Engineer: The surface this nanobody covers includes several strands, a helical stretch and the C-terminal tail of its target, a DUF861 domain-containing protein from the Terrabacteria group.

The target sequence is: MFFCNLDEDALAASVEYQFGGPIVGTKERMRTQFLVNNPEGTIAFESFAAGDTVNWSFFHAETHVVLRGEAEITYTLPPNHGKIKKATAKAGMAYVIINGTRAQFKITSSEPYVHVCVIMPRYHLEKYLLREEY

The starting nanobody is: QVQLAESGGGLVQAGGSLRLSCAASGRISSNFAMGWFRQAPGKERDFVAGILWSDSSTYYADSVKGRFTITRDNYKNTLYLQMDSLKPEDTAVYYCKGVNFAGSGGAVEKVWGQGTLVTVSS

Numbering runs sequentially along each chain, with no antibody scheme. How do the two meet?

Analyst: All structures and binding changes here are computed, and none has been checked by measurement. The binder's CDR3 lies against target strand residues including Tyr17, Met30 and Trp56. Its framework and CDR2 meet the helical stretch around Leu129, and CDR2 also reaches Asn37 and Arg122.

Engineer: What does S104E+G105A do in CDR3?

Analyst: Predicted binding is reduced. Binder Ser104 packs against target Trp56 and Phe58 and hydrogen-bonds to Glu62, while Gly105 only grazes the surface. The variant has no reliable pose, so its contacts are unknown, but a glutamate could repel Glu62.

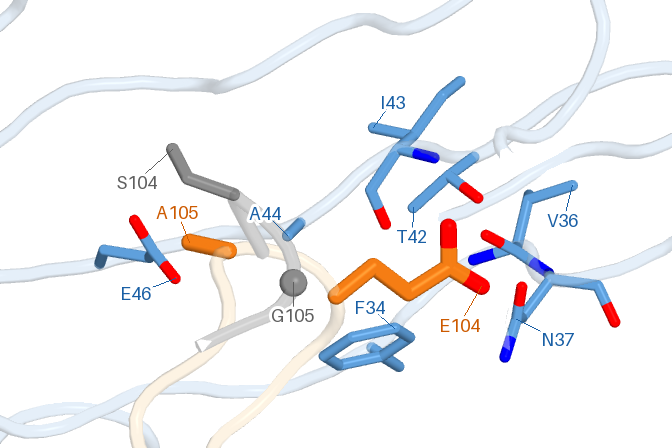
S104E+G105A laid onto the starting pose near target Phe34, Ala44 and Glu46, with old side chains gray, new ones orange and target residues blue. Here and below, any dashes link polar atoms that lie close in one sampled model; the text follows the consensus of the predictions, so the two can differ.

Engineer: And D55G+A102S?

Analyst: Predicted affinity decreases, and the binder's position becomes uncertain. Glycine cannot make the salt bridge from CDR2's Asp55 to target Arg122. Serine adds a hydroxyl where CDR3's Ala102 rests on target Met30 and Trp56, a largely nonpolar spot. Either could be costly.

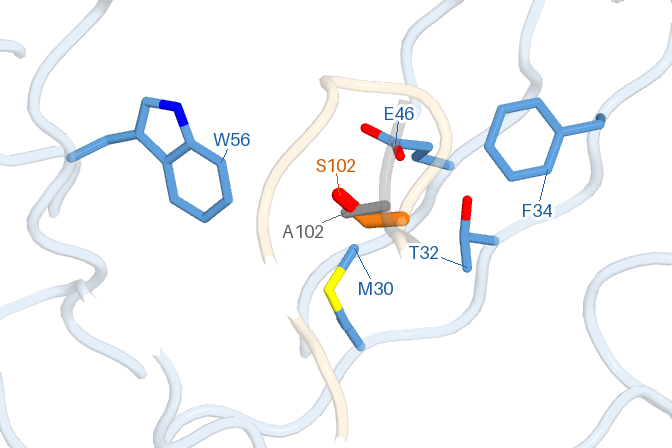
A102S with target Met30, Phe34 and Trp56.

Engineer: What about D55E+F101H?

Analyst: It scores below the starting design in the predictions, with no dependable pose. Glutamate keeps Asp55's charge but reaches farther, perhaps misaligning the salt bridge. In CDR3, histidine is more polar than Phe101 and may pack less well against target Tyr128.

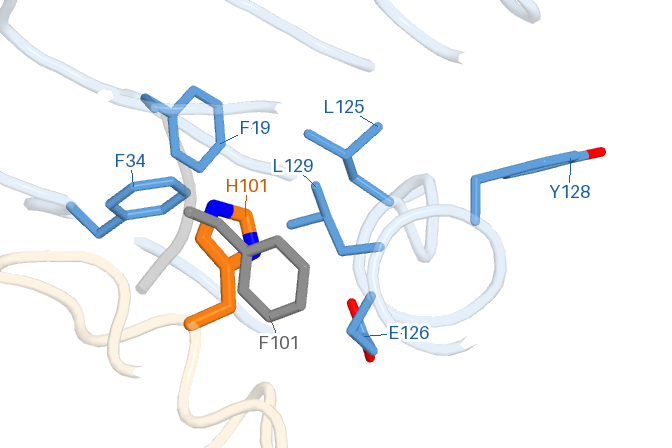
F101H with target Leu125, Tyr128 and Leu129.

Engineer: How does S54Y+D55Q fare in CDR2?

Analyst: Predicted binding is reduced, and no clear arrangement emerges. Binder Ser54 hydrogen-bonds to target Asn37, and tyrosine would hold its hydroxyl much farther out. Glutamine also lacks the charge that pairs with target Arg122, so both polar links may suffer.

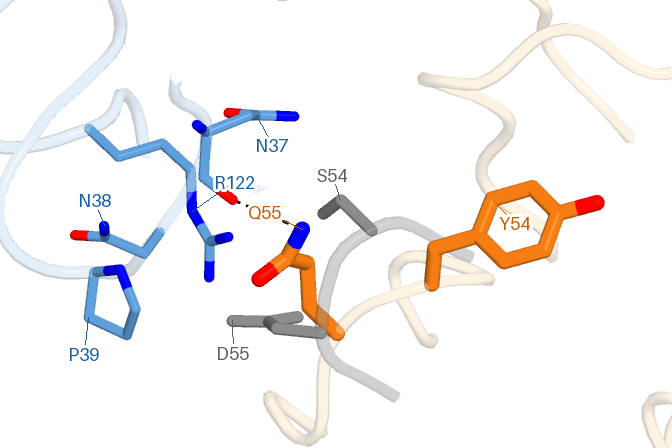
S54Y+D55Q with target Asn37, Pro39 and Arg122.

Engineer: What happens with S54R+G103N?

Analyst: Predicted affinity goes down, without a trustworthy pose. Arginine puts bulk and positive charge beside target Asn37, not far from Arg122. CDR3's Gly103 hydrogen-bonds through its backbone to target Glu46, and asparagine may crowd that close approach.

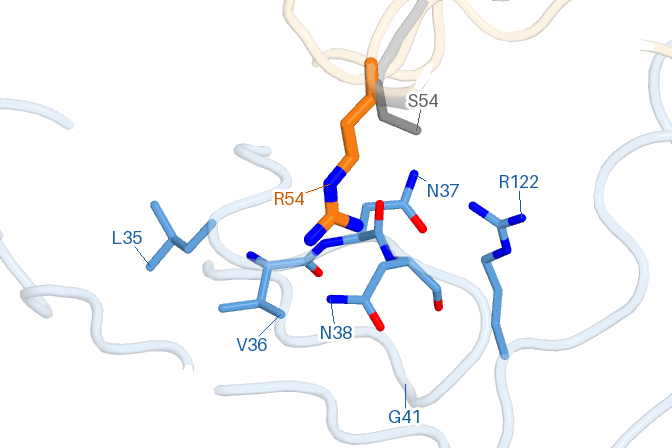
S54R laid onto the starting pose, with target Asn37, Asn38 and Arg122.

Engineer: And G50P+F101Y?

Analyst: This variant scores below the start in predicted binding and cannot be placed with confidence. CDR2's Gly50 only brushes target Leu129, so proline may act by straining the nanobody's own backbone. Tyrosine adds a hydroxyl to the ring that meets target Tyr128, possibly without a partner for it.

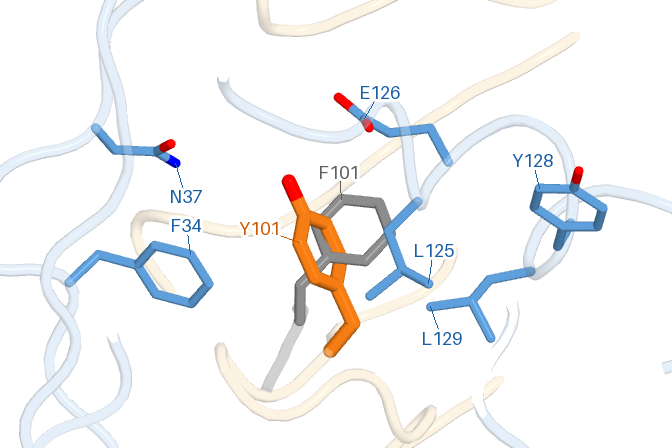
F101Y with target Phe34, Leu125 and Tyr128.

Engineer: What does V99S+V108P do?

Analyst: Predicted affinity decreases. Both CDR3 valines cover hydrophobic surface, Val99 on target Leu129 and Val108 on Tyr17, Phe19 and Met30. The new pose is unresolved, but serine offers less nonpolar contact and proline could reshape the loop.

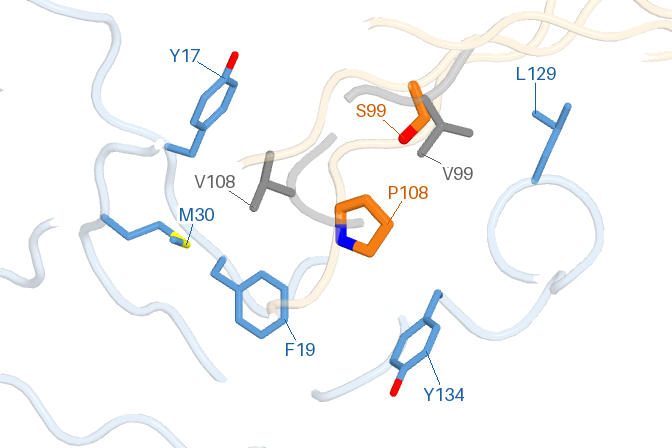
V99S+V108P laid onto the starting pose, with target Tyr17, Phe19, Met30 and Leu129.

Engineer: How about R27W+S54T?

Analyst: Predicted binding is reduced, and the docking is uncertain. CDR1's Arg27 lies against target Val15, where a rigid tryptophan may fit less easily. Threonine retains Ser54's hydroxyl, though its methyl could disturb the bond to target Asn37.

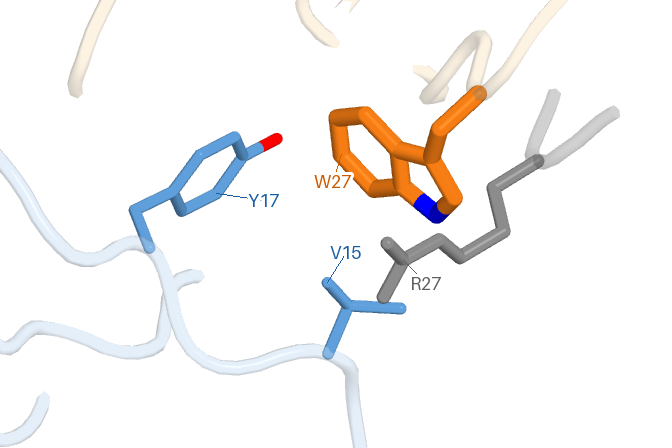
R27W with target Val15 and Tyr17.

Engineer: And S29I+G106L?

Analyst: Predicted affinity falls, with no convincing pose. CDR1's Ser29 hardly reaches target Tyr17, and CDR3's Gly106 only skims Trp56 and Tyr128. Such faint contacts don't explain the result, although the loop may need glycine's flexibility.

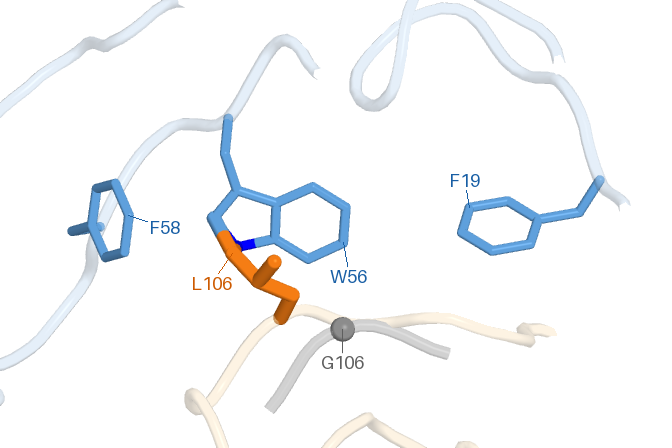
G106L with target Phe19, Trp56 and Phe58.

Engineer: What comes of D55L+S104N?

Analyst: It ranks below the start in predicted affinity, and its placement is unreliable. Leucine cannot form the salt bridge to target Arg122. Asparagine can hydrogen-bond, but may be too large for the space Ser104 occupies between target Trp56, Phe58 and Glu62.

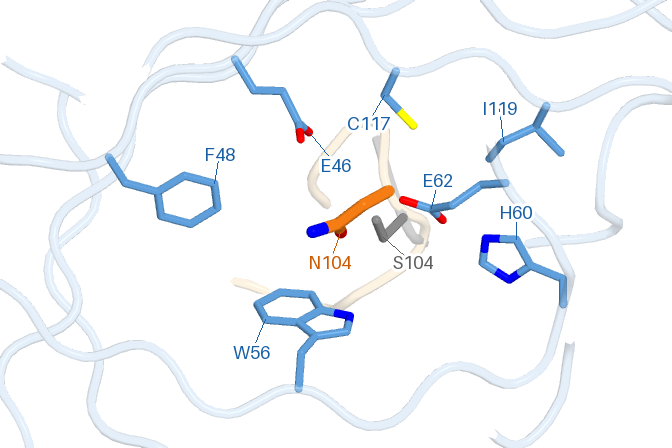
S104N with target Trp56, His60 and Glu62.

Engineer: What about F101Y+G103K?

Analyst: Predicted binding is reduced, again without a settled pose. Lysine might seem a natural partner for target Glu46, but Gly103's backbone already reaches that residue, so a long side chain may have no room. The tyrosine hydroxyl near target Tyr128 could also contribute.

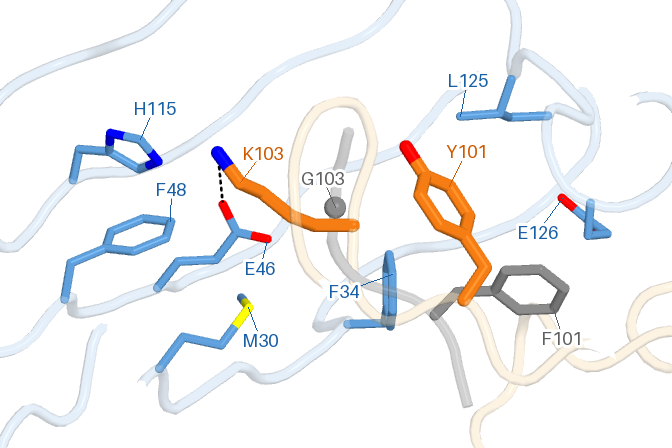
F101Y+G103K with target Phe34, Glu46 and Leu125.

Engineer: And A102G+S104H?

Analyst: Predicted affinity decreases, and the complex is poorly defined. Glycine removes the methyl that touches target Met30 and Trp56, while histidine brings a ring into Ser104's site by target Glu62. Lost packing and crowding are both plausible.

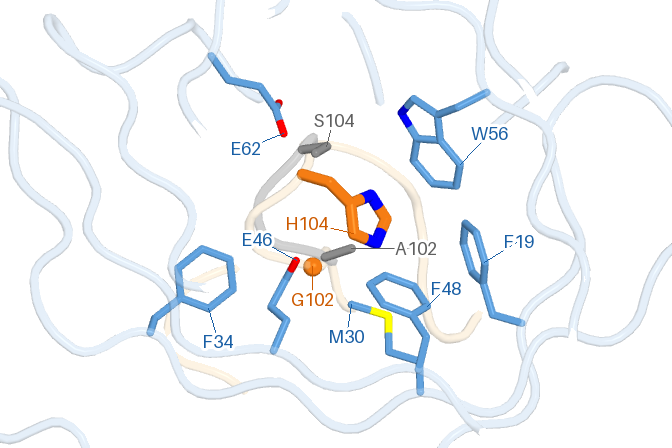
A102G+S104H with target Met30, Trp56 and Glu62.

Engineer: How does V108L+E109A fare?

Analyst: Predicted affinity increases greatly, making this the best design so far. Binder Leu108 keeps valine's packing on target Tyr17 and Met30, though not Phe19, and Ala109 touches Tyr17 as glutamate did. In CDR1, Ser30 gains contact with target Phe34, while Asn31 now hydrogen-bonds to Tyr17 and meets Thr32.

A longer hydrophobic side chain and the removal of a charge may let both loops settle against this largely nonpolar patch. The shares of the two substitutions cannot be separated, and both carry forward.

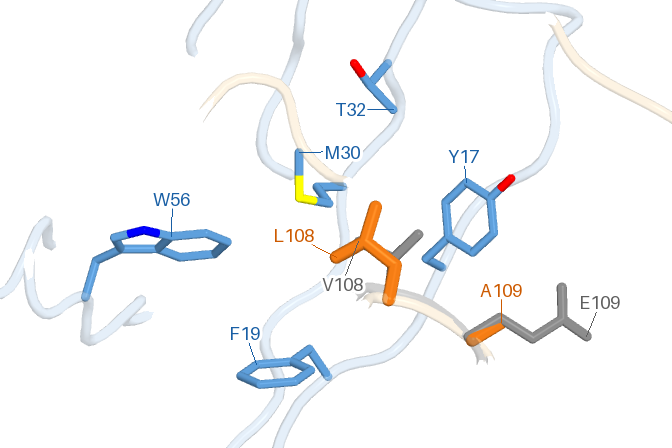
V108L+E109A with target Tyr17, Phe19 and Met30.

Engineer: On that background, what does S54L+F101I do?

Analyst: Predicted binding is sharply reduced. Binder Leu54 still touches target Asn37 but loses serine's hydrogen bonds to its side chain and backbone. Ile101 keeps target Phe34 and Tyr128 while losing Leu129. CDR1 also gives up its contacts from Arg27 to target Val15 and from Ser30 to Phe34. A new bond from binder Lys110 to the backbone of target Glu132 apparently cannot compensate.

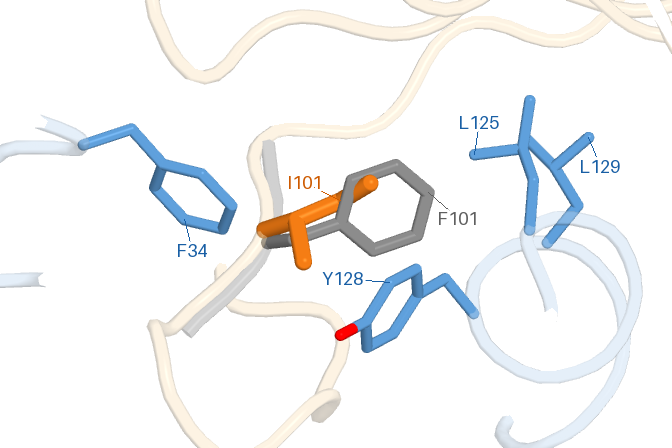
F101I with target Phe34, Tyr128 and Leu129.

Engineer: And L52F+G103A?

Analyst: Predicted binding is essentially unchanged, so neither substitution is kept. In CDR2, Phe52 extends leucine's contact with target Leu125 to Arg122 and Tyr128. Ala103 retains the backbone bond to target Glu46, adds one to Tyr128, and packs against Phe34 and Cys117.

Elsewhere, binder Ala33 loses target Leu129, Tyr59 loses Glu126, and Phe47 moves from Leu130 to Glu126. The gains and losses may simply cancel.

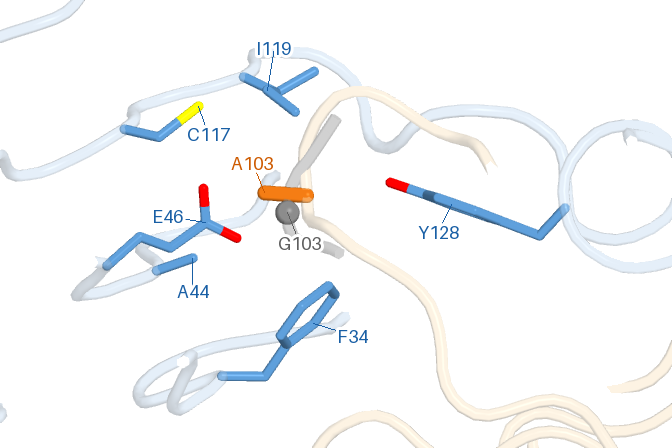
G103A with target Phe34, Glu46, Cys117 and Tyr128.

Engineer: What happens with L52E+D55L?

Analyst: It scores far below the best design so far in predicted affinity. The pose shifts, and binder Glu52 takes over the salt bridge to target Arg122, lying against Leu125 and Glu126. Leu55 packs on target Pro39 and Arg122.

Binder Asn31 leaves target Tyr17 and Thr32 to bond with Asn37, Arg122 and Tyr123, and Ser30 loses its bond to Phe34's backbone. Relocating the salt bridge seems to come at the expense of CDR1's fit, and an acid beside target Glu126 may add repulsion.

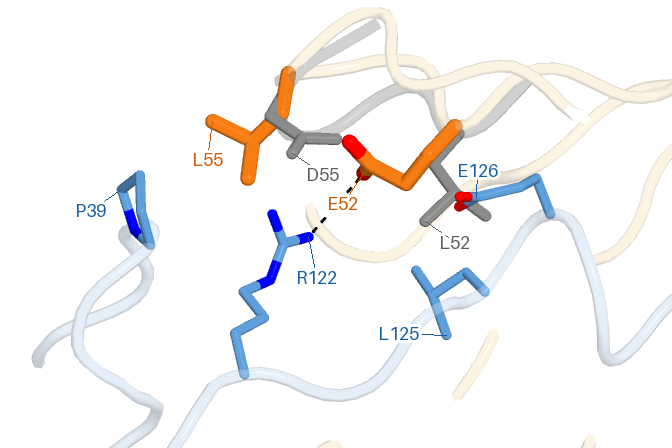
L52E+D55L with the old binder laid onto the new pose, beside target Pro39, Arg122, Leu125 and Glu126.

Engineer: What about F101I+G103A?

Analyst: Predicted binding is improved, and both substitutions are kept. Binder Ile101 holds on to target Tyr128 and trades Phe34 and Leu129 for Leu125. Ala103 packs against Phe34, though the backbone bond to Glu46 disappears. Binder Phe37 moves from target Leu129 to Arg131, Leu52 loses Leu125, and Ala102 loses Met30.

The pair may fit together, with alanine's methyl covering the Phe34 surface that the smaller isoleucine vacates. The gain also suggests that S54L drove the earlier drop seen with F101I, although none of these substitutions appears alone.

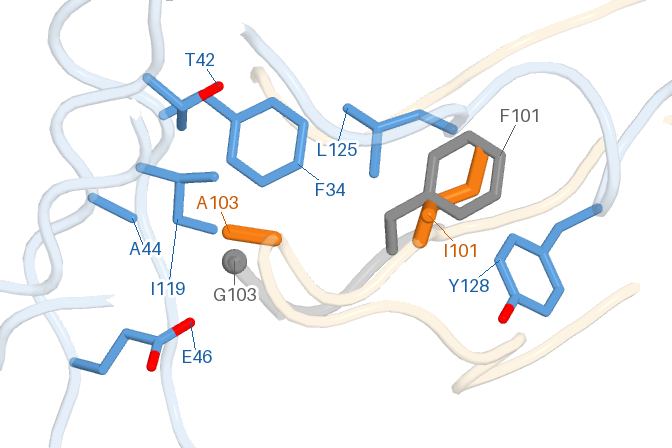
F101I+G103A with target Phe34, Glu46, Leu125 and Tyr128.

Engineer: Which design is best overall?

Analyst: The one carrying F101I+G103A+V108L+E109A, all in CDR3. Its predicted affinity is far above the start, and its modelled interface is moderately confident.

Its sequence is: QVQLAESGGGLVQAGGSLRLSCAASGRISSNFAMGWFRQAPGKERDFVAGILWSDSSTYYADSVKGRFTITRDNYKNTLYLQMDSLKPEDTAVYYCKGVNIAASGGALAKVWGQGTLVTVSS

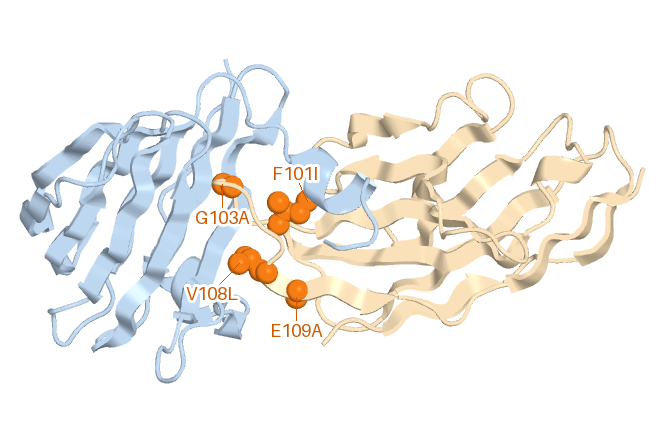
The whole final complex, with the target pale blue, the binder pale orange and side chains that differ from the start as orange spheres.

Engineer: So what does this target want from a binder?

Analyst: The predictions favor nonpolar CDR3 side chains matched to the available space. In the final model, binder Leu108 covers target Tyr17, Phe19 and Met30, with Ala109 alongside on Tyr17. Ile101 meets Leu125 and Tyr128, Ala102 meets Trp56, and Ala103 meets Phe34. Binder Val99, Phe37 and Phe47 cover the helical Leu129 and Leu130.

They also favor keeping short polar side chains at binder Ser54 for target Asn37, Asp55 for Arg122, and Ser104 for Glu62. Every variant replacing one of these has reduced predicted binding. CDR1's Ser30 and Asn31 add hydrogen bonds to the target's Phe34 backbone and Tyr17, while Lys97 and Lys110 bond to the backbone toward its C-terminus.

The predictions argue against side chains larger than alanine at binder position 103 or serine at 104, polar rings at 101, proline at 50 or 108, and moving the acid from 55 to 52. Because the substitutions all come in pairs, and many variants lack a reliable pose, these preferences remain inferences.